User: How can a nanobody grip a surface where acidic and basic side chains sit among exposed hydrophobic ones? Here is such a site, on hydroxyisourate hydrolase from Hyphomicrobiales.

Target: MPGISIHAVDIGRGAAAKGLRVRVDRIGDETSTFVADGLVGANGLVNAAALGGVMPSGVYEATFYIGEYLAAGGTTPTFLDIVPFRFAINDPESHCHLPFKFTPYGFSCFRGAE

Starting nanobody: QVQLQESGGGLVQAGGSLRLSCAASGTISRINIMGWYRQAPGKEREFVATIDEGGIAIYADSVKGRFTISRDNAKNTVYLQMNSLKPEDTAVYYCAVYVRNNVLRRYWGQGTQVTVSS

Backbone model:
Amino acid sequence: MPGISIHAVDIGRGAAAKGLRVRVDRIGDETSTFVADGLVGANGLVNAAALGGVMPSGVYEATFYIGEYLAAGGTTPTFLDIVPFRFAINDPESHCHLPFKFTPYGFSCFRGAE
Amino acid sequence: QVQLQESGGGLVQAGGSLRLSCAASGTISRINIMGWYRQAPGKEREFVATIDEGGIAIYADSVKGRFTISRDNAKNTVYLQMNSLKPEDTAVYYCAVYVRNNVLRRYWGQGTQVTVSS
């Protein structure tokens, strides 16, 4: 299956990071091109239809707006603000799954199994 | 670089309304996020609302149902419609934007005072 899926978990609350804003851009040499914006849903997946299409080979960047998420949830952010995660897609016909797990003070993101 | 021009603050009676505006100018290719934060005397700056390029908004619980954020992408302008104002809404309101030209940077306005009297 083509496309990008992003699953976000707020480890500090032990729950899907519902309401976390994520943006995906395609990164060029001098410019970037918008790919998708979305909020994480109750199932922990980013809700953005544009992520379900075939992604041309290239470099992409997911931006996770953690500071906004924490602030909107009543927690004053004191460390993480935004987290960019730059990655490559080399096979547009394959699916790219990104688990994203975070606390207010740290995160992990990696290419998940498919 | 990027300059932010805020307007629309002032003095209003409790229960009243104000509309804040913030126009971004300078070297701008795309503005990812536009938003508003506020700081009351003796308090930390707090989140009010943000809106992404596609129009998806997020609000602090304390303002949901009373405030509405919107943006005009053609004018690089964000608005905050503030209804049913309370004395607790008294603060300096700051415009903030995230802009990607080469790198993603956050810019802050100078702030506009909103004072809500009882």

Reply: It has to pair charges and cover nonpolar patches at once. The target presents Arg21 and Arg23, the acids Asp37, Glu61, Glu68 and Asp81, and the hydrophobic Leu39, Tyr65 and Ile82. All structures and binding effects here are computed, and none is measured. Numbering runs sequentially along each chain, with no antibody scheme. Each variant is compared with the working design, the best so far.

User: What comes of leucine in place of the binder's Arg30, tryptophan in place of Ile33 and aspartate in place of Arg100?

Reply: Predicted affinity is far lower. No reliable pose emerges, so explanations are tentative. Tryptophan may crowd the spot where Ile33, in CDR1, rests on the target's Arg21 and Tyr65. Aspartate would replace a CDR3 salt bridge to the target's Glu61 with like charges.

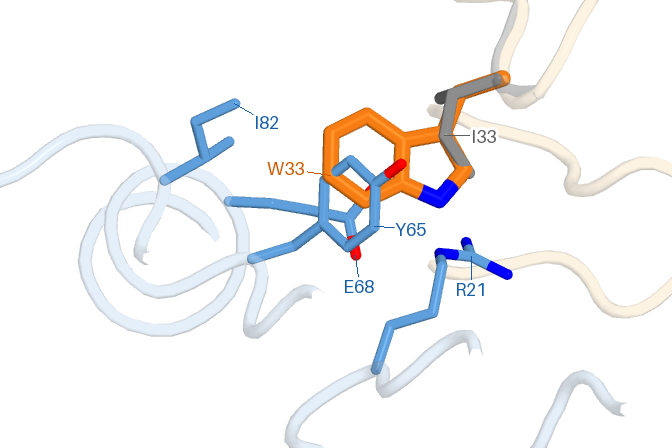
Tryptophan (orange) in place of Ile33 (gray), overlaid on the earlier pose, with the target's Arg21 and Tyr65 (blue). These views use one predicted model apiece and draw its polar contacts as dashes; a bond that most other predictions lack is treated as absent in the text.

User: And proline in place of Asn32, with tyrosine in place of Arg106?

Reply: The pair is predicted to be very harmful, leaving the pose uncertain. Proline cannot reproduce Asn32's hydrogen bond to the target's Tyr65, and tyrosine lacks the charge that pairs Arg106 with the target's Asp81. Either could matter.

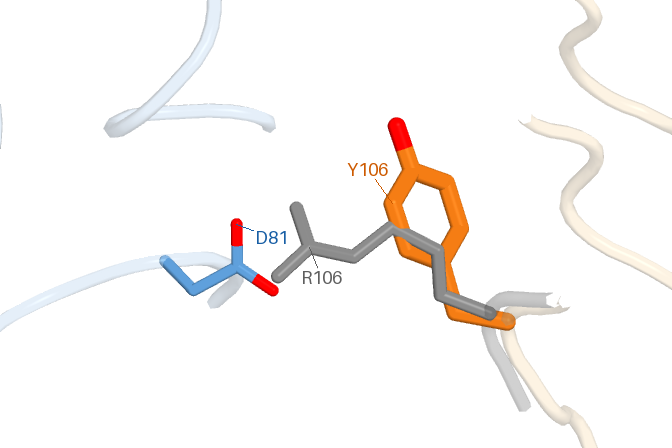
Tyrosine in place of Arg106, overlaid on the earlier pose, with the target's Asp81.

User: In CDR2, what about aspartate in place of Gly54 and glutamine in place of Ile58?

Reply: Predicted affinity falls sharply. Gly54 only grazes the target's Asp37, whereas aspartate brings a like charge near it. Gln58 hydrogen-bonds to the target's Gly19 backbone but gives up isoleucine's packing on Arg21 and Leu39. The binder's Thr50 also loses its bond to Arg21.

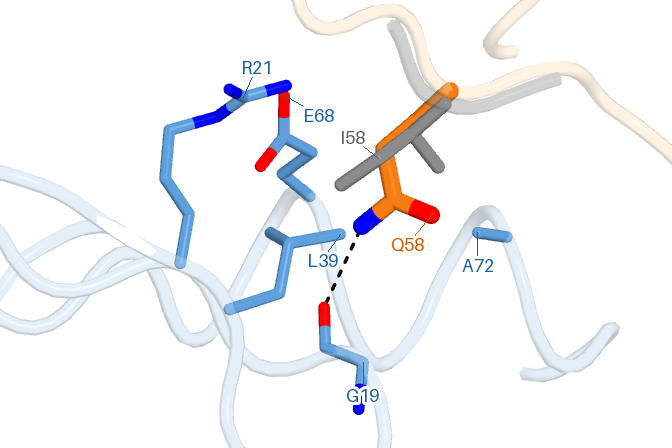
Glutamine in place of Ile58, with the target's Gly19, Arg21, Leu39 and Glu68.

User: Suppose we put tryptophan in place of Asp52, leucine in place of Ile58 and lysine in place of Leu104.

Reply: That is predicted to be strongly harmful, and no dependable pose results. Tryptophan removes Asp52's salt bridge to the target's Arg21 and may be too bulky there. Lysine puts a charge where Leu104 covers the target's nonpolar Ile82.

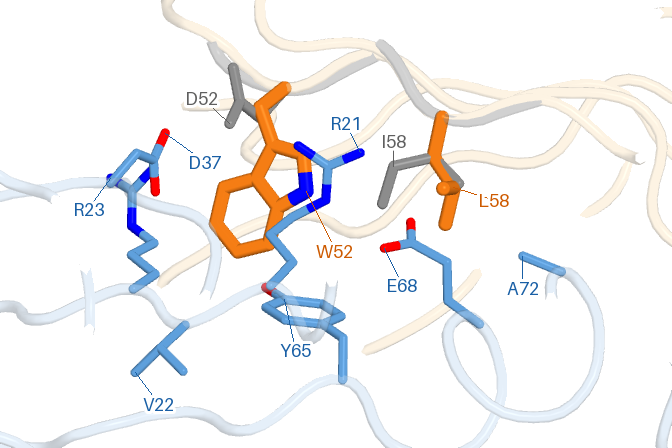
Tryptophan in place of Asp52 and leucine in place of Ile58, overlaid on the earlier pose, with the target's Arg21, Asp37 and Glu68.

User: How about tyrosine in place of Ile33, alanine in place of Thr50 and aspartate in place of Ile58?

Reply: Predicted affinity is much lower, with no trustworthy pose. Alanine lacks the hydroxyl through which Thr50 bonds to the target's Arg21 and Glu68, and aspartate at 58 would plausibly repel that same Glu68.

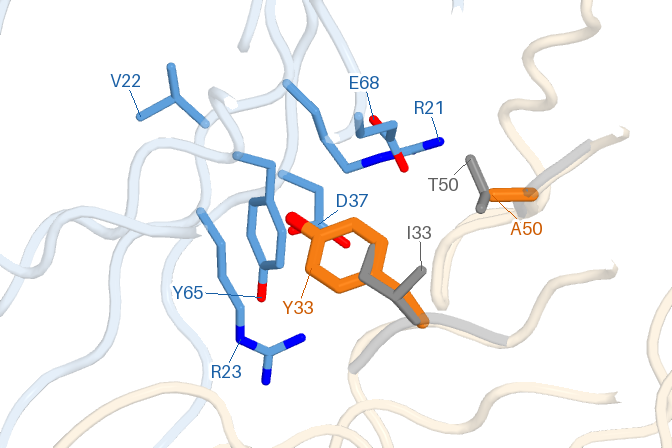
Tyrosine in place of Ile33 and alanine in place of Thr50, overlaid on the earlier pose, with the target's Arg21, Tyr65 and Glu68.

User: What happens with lysine in place of Arg30, histidine in place of Tyr98 and lysine in place of Asn101?

Reply: These are predicted to be harmless, with no clear gain. Lys30 makes no lasting contact, ending Arg30's packing on the target's Phe34 and its proximity to Arg23. His98 keeps the target's Tyr65 but loses Ile82 and Asp81, while Lys101 adds backbone bonding to the target's Ser32. Gains and losses may cancel.

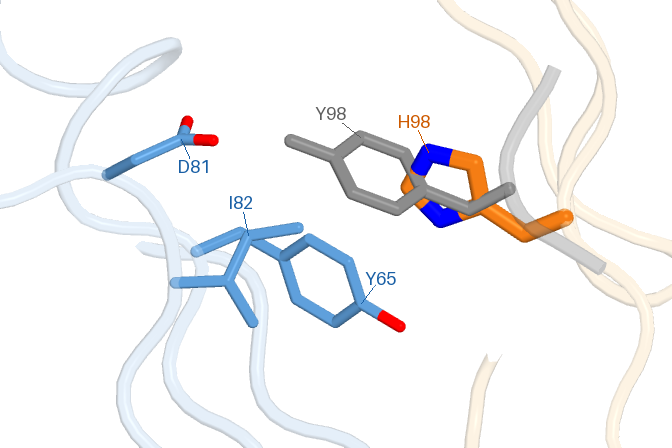
Histidine in place of Tyr98, with the target's Tyr65, Asp81 and Ile82.

User: And glutamate in place of Arg100, plus asparagine in place of Arg106?

Reply: A large drop in affinity is predicted, and the pose is unresolved. These arginines form salt bridges with the target's Glu61 and Asp81, so CDR3 probably needs positive charge in at least one of these places.

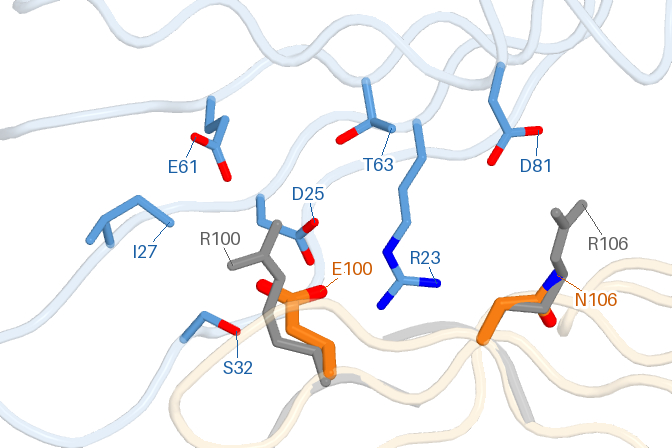
Glutamate in place of Arg100 and asparagine in place of Arg106, overlaid on the earlier pose, with the target's Glu61 and Asp81.

User: Take threonine in place of Ile33, glutamate in place of Asp52 and leucine in place of Asn102.

Reply: Predicted affinity is lower. The nanobody adopts a different pose, with Thr33 bonding to the target's Arg23 instead of packing on Arg21 and Tyr65. Glu52 loses the Arg21 salt bridge and lies near the target's Asp25, a like charge. Leu102 finds no stable partner.

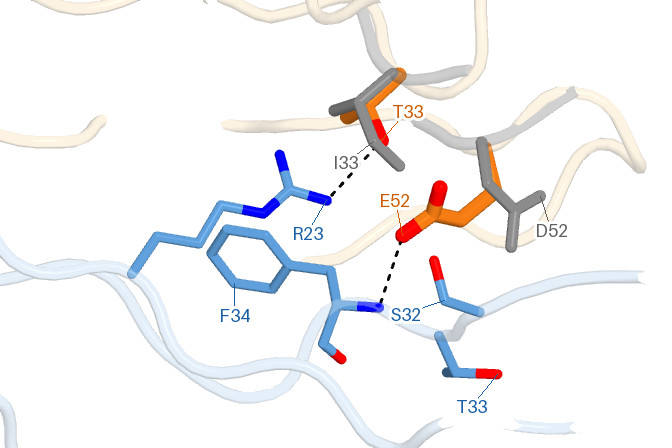
Glutamate in place of Asp52 and threonine in place of Ile33, with the old binder overlaid on the new pose and the target's Arg23 and Phe34.

User: What about serine in place of Asp52, lysine in place of Arg100 and leucine in place of Asn102?

Reply: This set is predicted to be helpful, and it becomes the working design. Serine gives up the bridge to the target's Arg21 but removes a like charge beside Asp37. Lys100 keeps the bridge to the target's Glu61 and reaches Asp25 and Ser32. Where Asn102 only brushes the target's Glu30, leucine lies along Asp29, Glu30 and Thr31, with its backbone bonded to Arg86. Better seating of CDR3 is a plausible reason, though no swap is isolated.

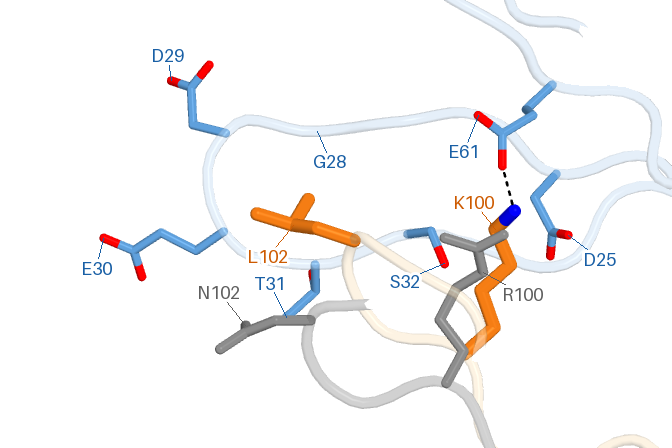
Lysine in place of Arg100 and leucine in place of Asn102, with the target's Asp25, Asp29, Glu30, Thr31 and Glu61.

User: From there, how do tyrosine in place of Ile33, arginine in place of Ile56 and histidine in place of Leu104 fare?

Reply: They are predicted to be very harmful. Tyr33 adds a hydrogen bond to the target's Asp37, and Arg56 one to the target's Asn47 backbone. However, position 56 leaves the target's Leu39, position 104 leaves Tyr65, and CDR3 loses backbone bonds to Ser32. The new bonds apparently cannot compensate.

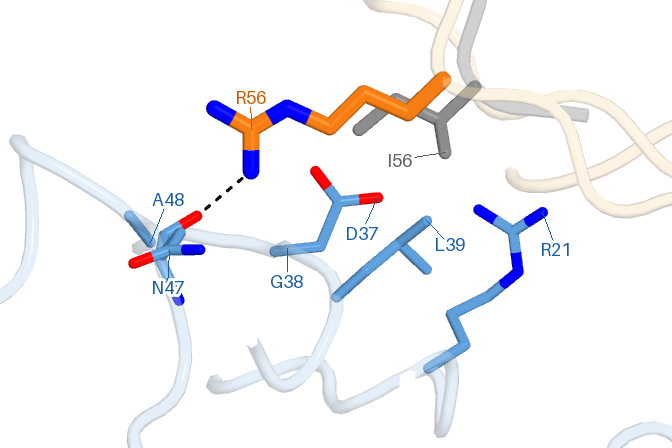
Arginine in place of Ile56, with the target's Arg21, Leu39 and Asn47.

User: And leucine in place of Asn32, serine in place of Ile33 and glycine in place of Lys100?

Reply: Predicted affinity drops steeply. Leu32 still rests on the target's Arg23, but Ser33 loses Arg21 and scarcely reaches Tyr65. Glycine loses lysine's hold on the target's Asp25, Ser32 and Glu61. Those shortened side chains are the likelier causes.

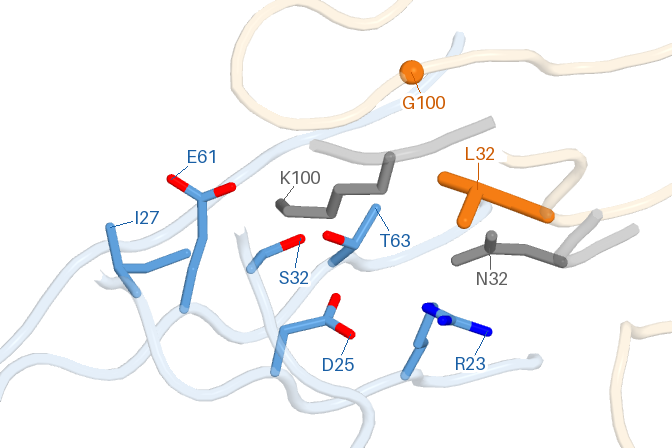
Glycine in place of Lys100 and leucine in place of Asn32, with the target's Arg23, Asp25 and Glu61.

User: What of alanine in place of Ser52, aspartate in place of Ile56 and methionine in place of Leu102?

Reply: Predicted affinity is about unchanged, so the working design stays. Ala52 sits as loosely as serine, and Asp56 keeps both the backbone bond to the target's Arg21 and contact with Leu39. Methionine extends leucine's packing to the target's Ile27 and Gly28, while the binder's Asn101 lets go of the target's Ser32.

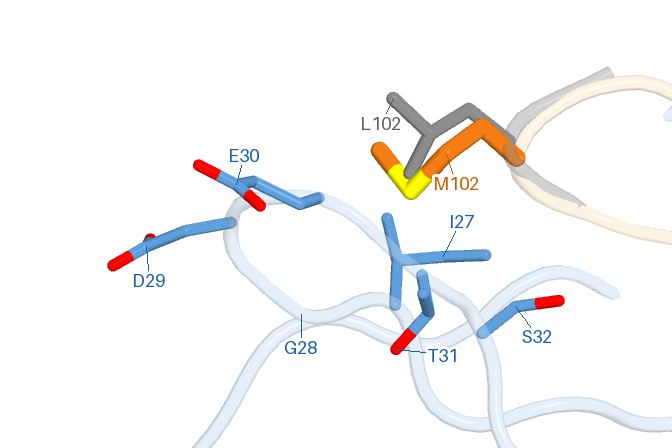
Methionine in place of Leu102, with the target's stretch from Ile27 to Ser32.

User: Consider asparagine in place of Ser52, serine in place of Ile58 and glycine in place of Asn101.

Reply: The combination is predicted to be harmless but is not carried forward. Asn52 gains a hydrogen bond to the target's Asp37, perhaps offsetting the packing on Arg21, Leu39 and Glu68 that Ser58 surrenders. Gly101 still bonds to the target's Ser32 through its backbone, which needs no side chain.

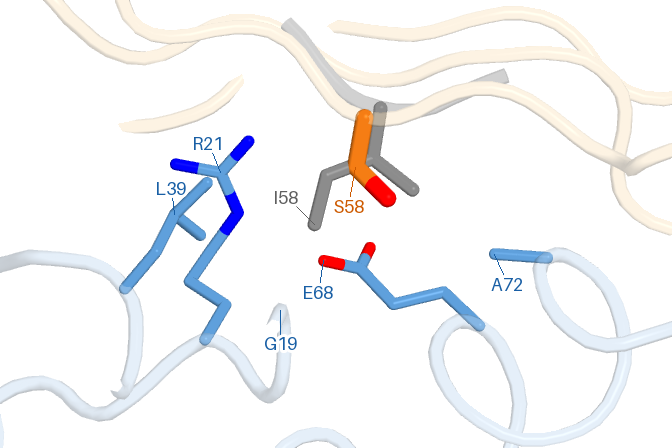
Serine in place of Ile58, with the target's Arg21, Leu39 and Glu68.

User: How about glutamine in place of Ile33, methionine in place of Ser52 and alanine in place of Ile58?

Reply: Predicted affinity is far lower, without a credible pose. Both isoleucines pack on the target's Arg21, so replacing them together may undermine that patch. Methionine may also be too long for serine's spot beside the target's Asp37.

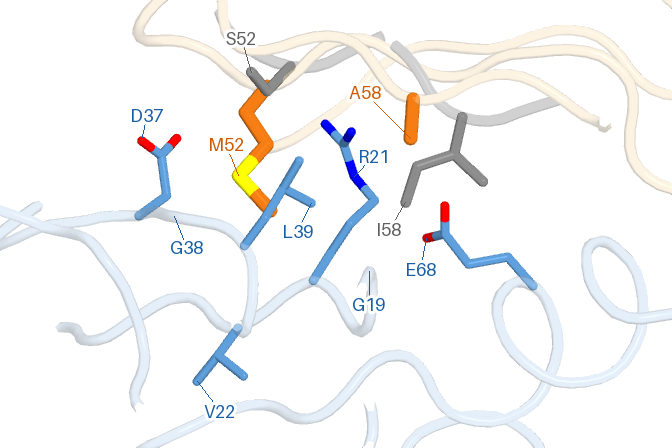
Alanine in place of Ile58 and methionine in place of Ser52, with the target's Arg21, Asp37 and Leu39.

User: And valine in place of Tyr59, with tryptophan in place of Tyr98?

Reply: These swaps are predicted to be harmless, and the working design stands. Tyr59 only skims the target's Ala72, so valine has little to lose. Trp98 touches the target's Ile82 more lightly than tyrosine, while the binder's Ser52 gains a bond to Asp37.

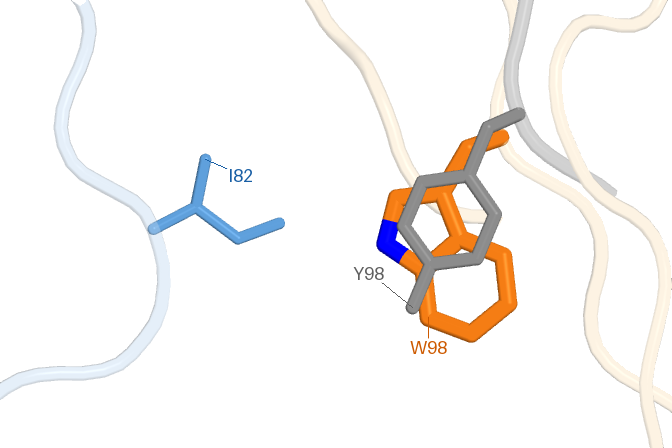
Tryptophan in place of Tyr98, with the target's Ile82.

User: What follows from isoleucine in place of Asn32 and valine in place of Ile58?

Reply: Predicted affinity is higher, making this the working design. Ile32, like asparagine, packs on the target's Arg23. Valine keeps the target's Leu39 and Glu68 but releases Arg21. Nearby, the binder's Ser52 bonds to Asp37, Glu53 forms a salt bridge with Arg23, and Phe47 meets Ala72. The swapped residues' own contacts don't explain the gain, which may reflect CDR2 settling better.

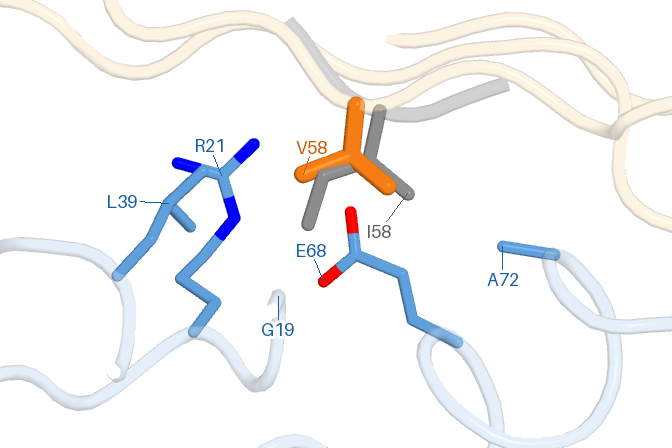
Valine in place of Ile58, with the target's Arg21, Leu39 and Glu68.

User: What about threonine in place of Tyr59 and glutamate in place of Arg106?

Reply: Together they are predicted to be severely harmful. Neither new residue holds the target, the salt bridge to its Asp81 disappears, and the pose shifts, costing CDR3 contacts with its Asp25, Arg86 and Tyr65. Since valine is tolerated at 59, the charge reversal is the stronger suspect.

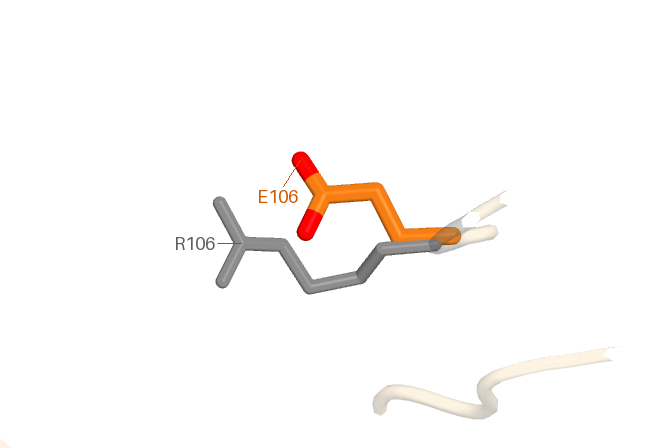
Glutamate in place of Arg106, with the old binder overlaid on the new pose and no target residue close enough to show.

User: And valine in place of Ile56, tyrosine in place of Val58 and lysine in place of Leu102?

Reply: Predicted affinity is lower. Val56 loses the target's Asp37, and Tyr58 trades Glu68 for Gly19 and Ala72. Lys102 abandons the target loop that leucine covers, despite its acids, and the binder's Lys100 loses its bridges to Asp25 and Glu61. This suggests that packing at 102 helps to position CDR3.

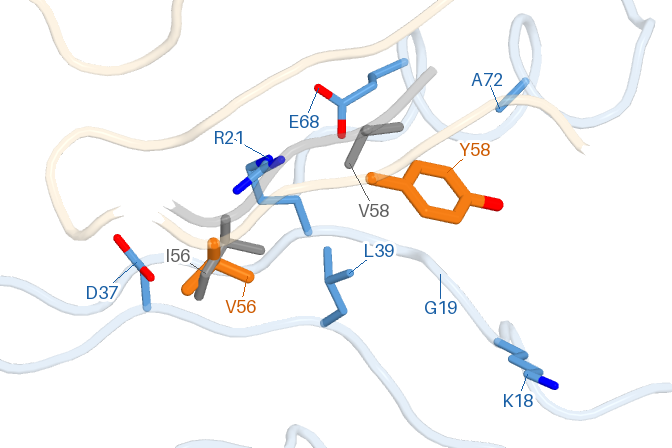
Tyrosine in place of Val58 and valine in place of Ile56, with the target's Gly19, Asp37, Leu39, Glu68 and Ala72.

User: Which design is best overall?

Reply: The one carrying Ile32, Ser52, Val58, Lys100 and Leu102. Its predicted affinity is far higher than the starting nanobody's, and its interface is modelled with confidence.

Final nanobody: QVQLQESGGGLVQAGGSLRLSCAASGTISRIIIMGWYRQAPGKEREFVATISEGGIAVYADSVKGRFTISRDNAKNTVYLQMNSLKPEDTAVYYCAVYVKNLVLRRYWGQGTQVTVSS

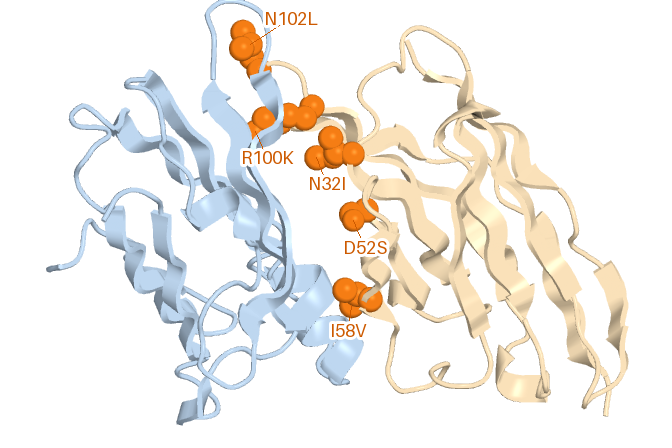
The final complex, with the target pale blue, the binder pale orange and the side chains that differ from the start as orange spheres.

User: So what does this target want from a binder?

Reply: The predictions favor positive charges in CDR3, with Lys100 facing the target's Asp25 and Glu61, and Arg106 facing its Asp81. Between them, they favor leucine or methionine at 102 along the target's loop, backbone bonding from 101 to its Ser32, and Leu104 over its Tyr65 and Ile82.

Around the target's arginines, they favor compact hydrophobic side chains at binder positions 32, 33 and 58, Thr50 bonding to Arg21 and Glu68, Glu53 pairing with Arg23, and a small neutral residue at 52 beside Asp37. The binder's Ile56 covers the target's Leu39, and its framework Phe47 rests on the helix bearing Glu68.

They disfavor replacing Ile33, removing the positive charge at 100 or 106, and putting long or bulky residues at 52, while 98 and 101 appear more forgiving. Because swaps always come in groups, each preference is an inference.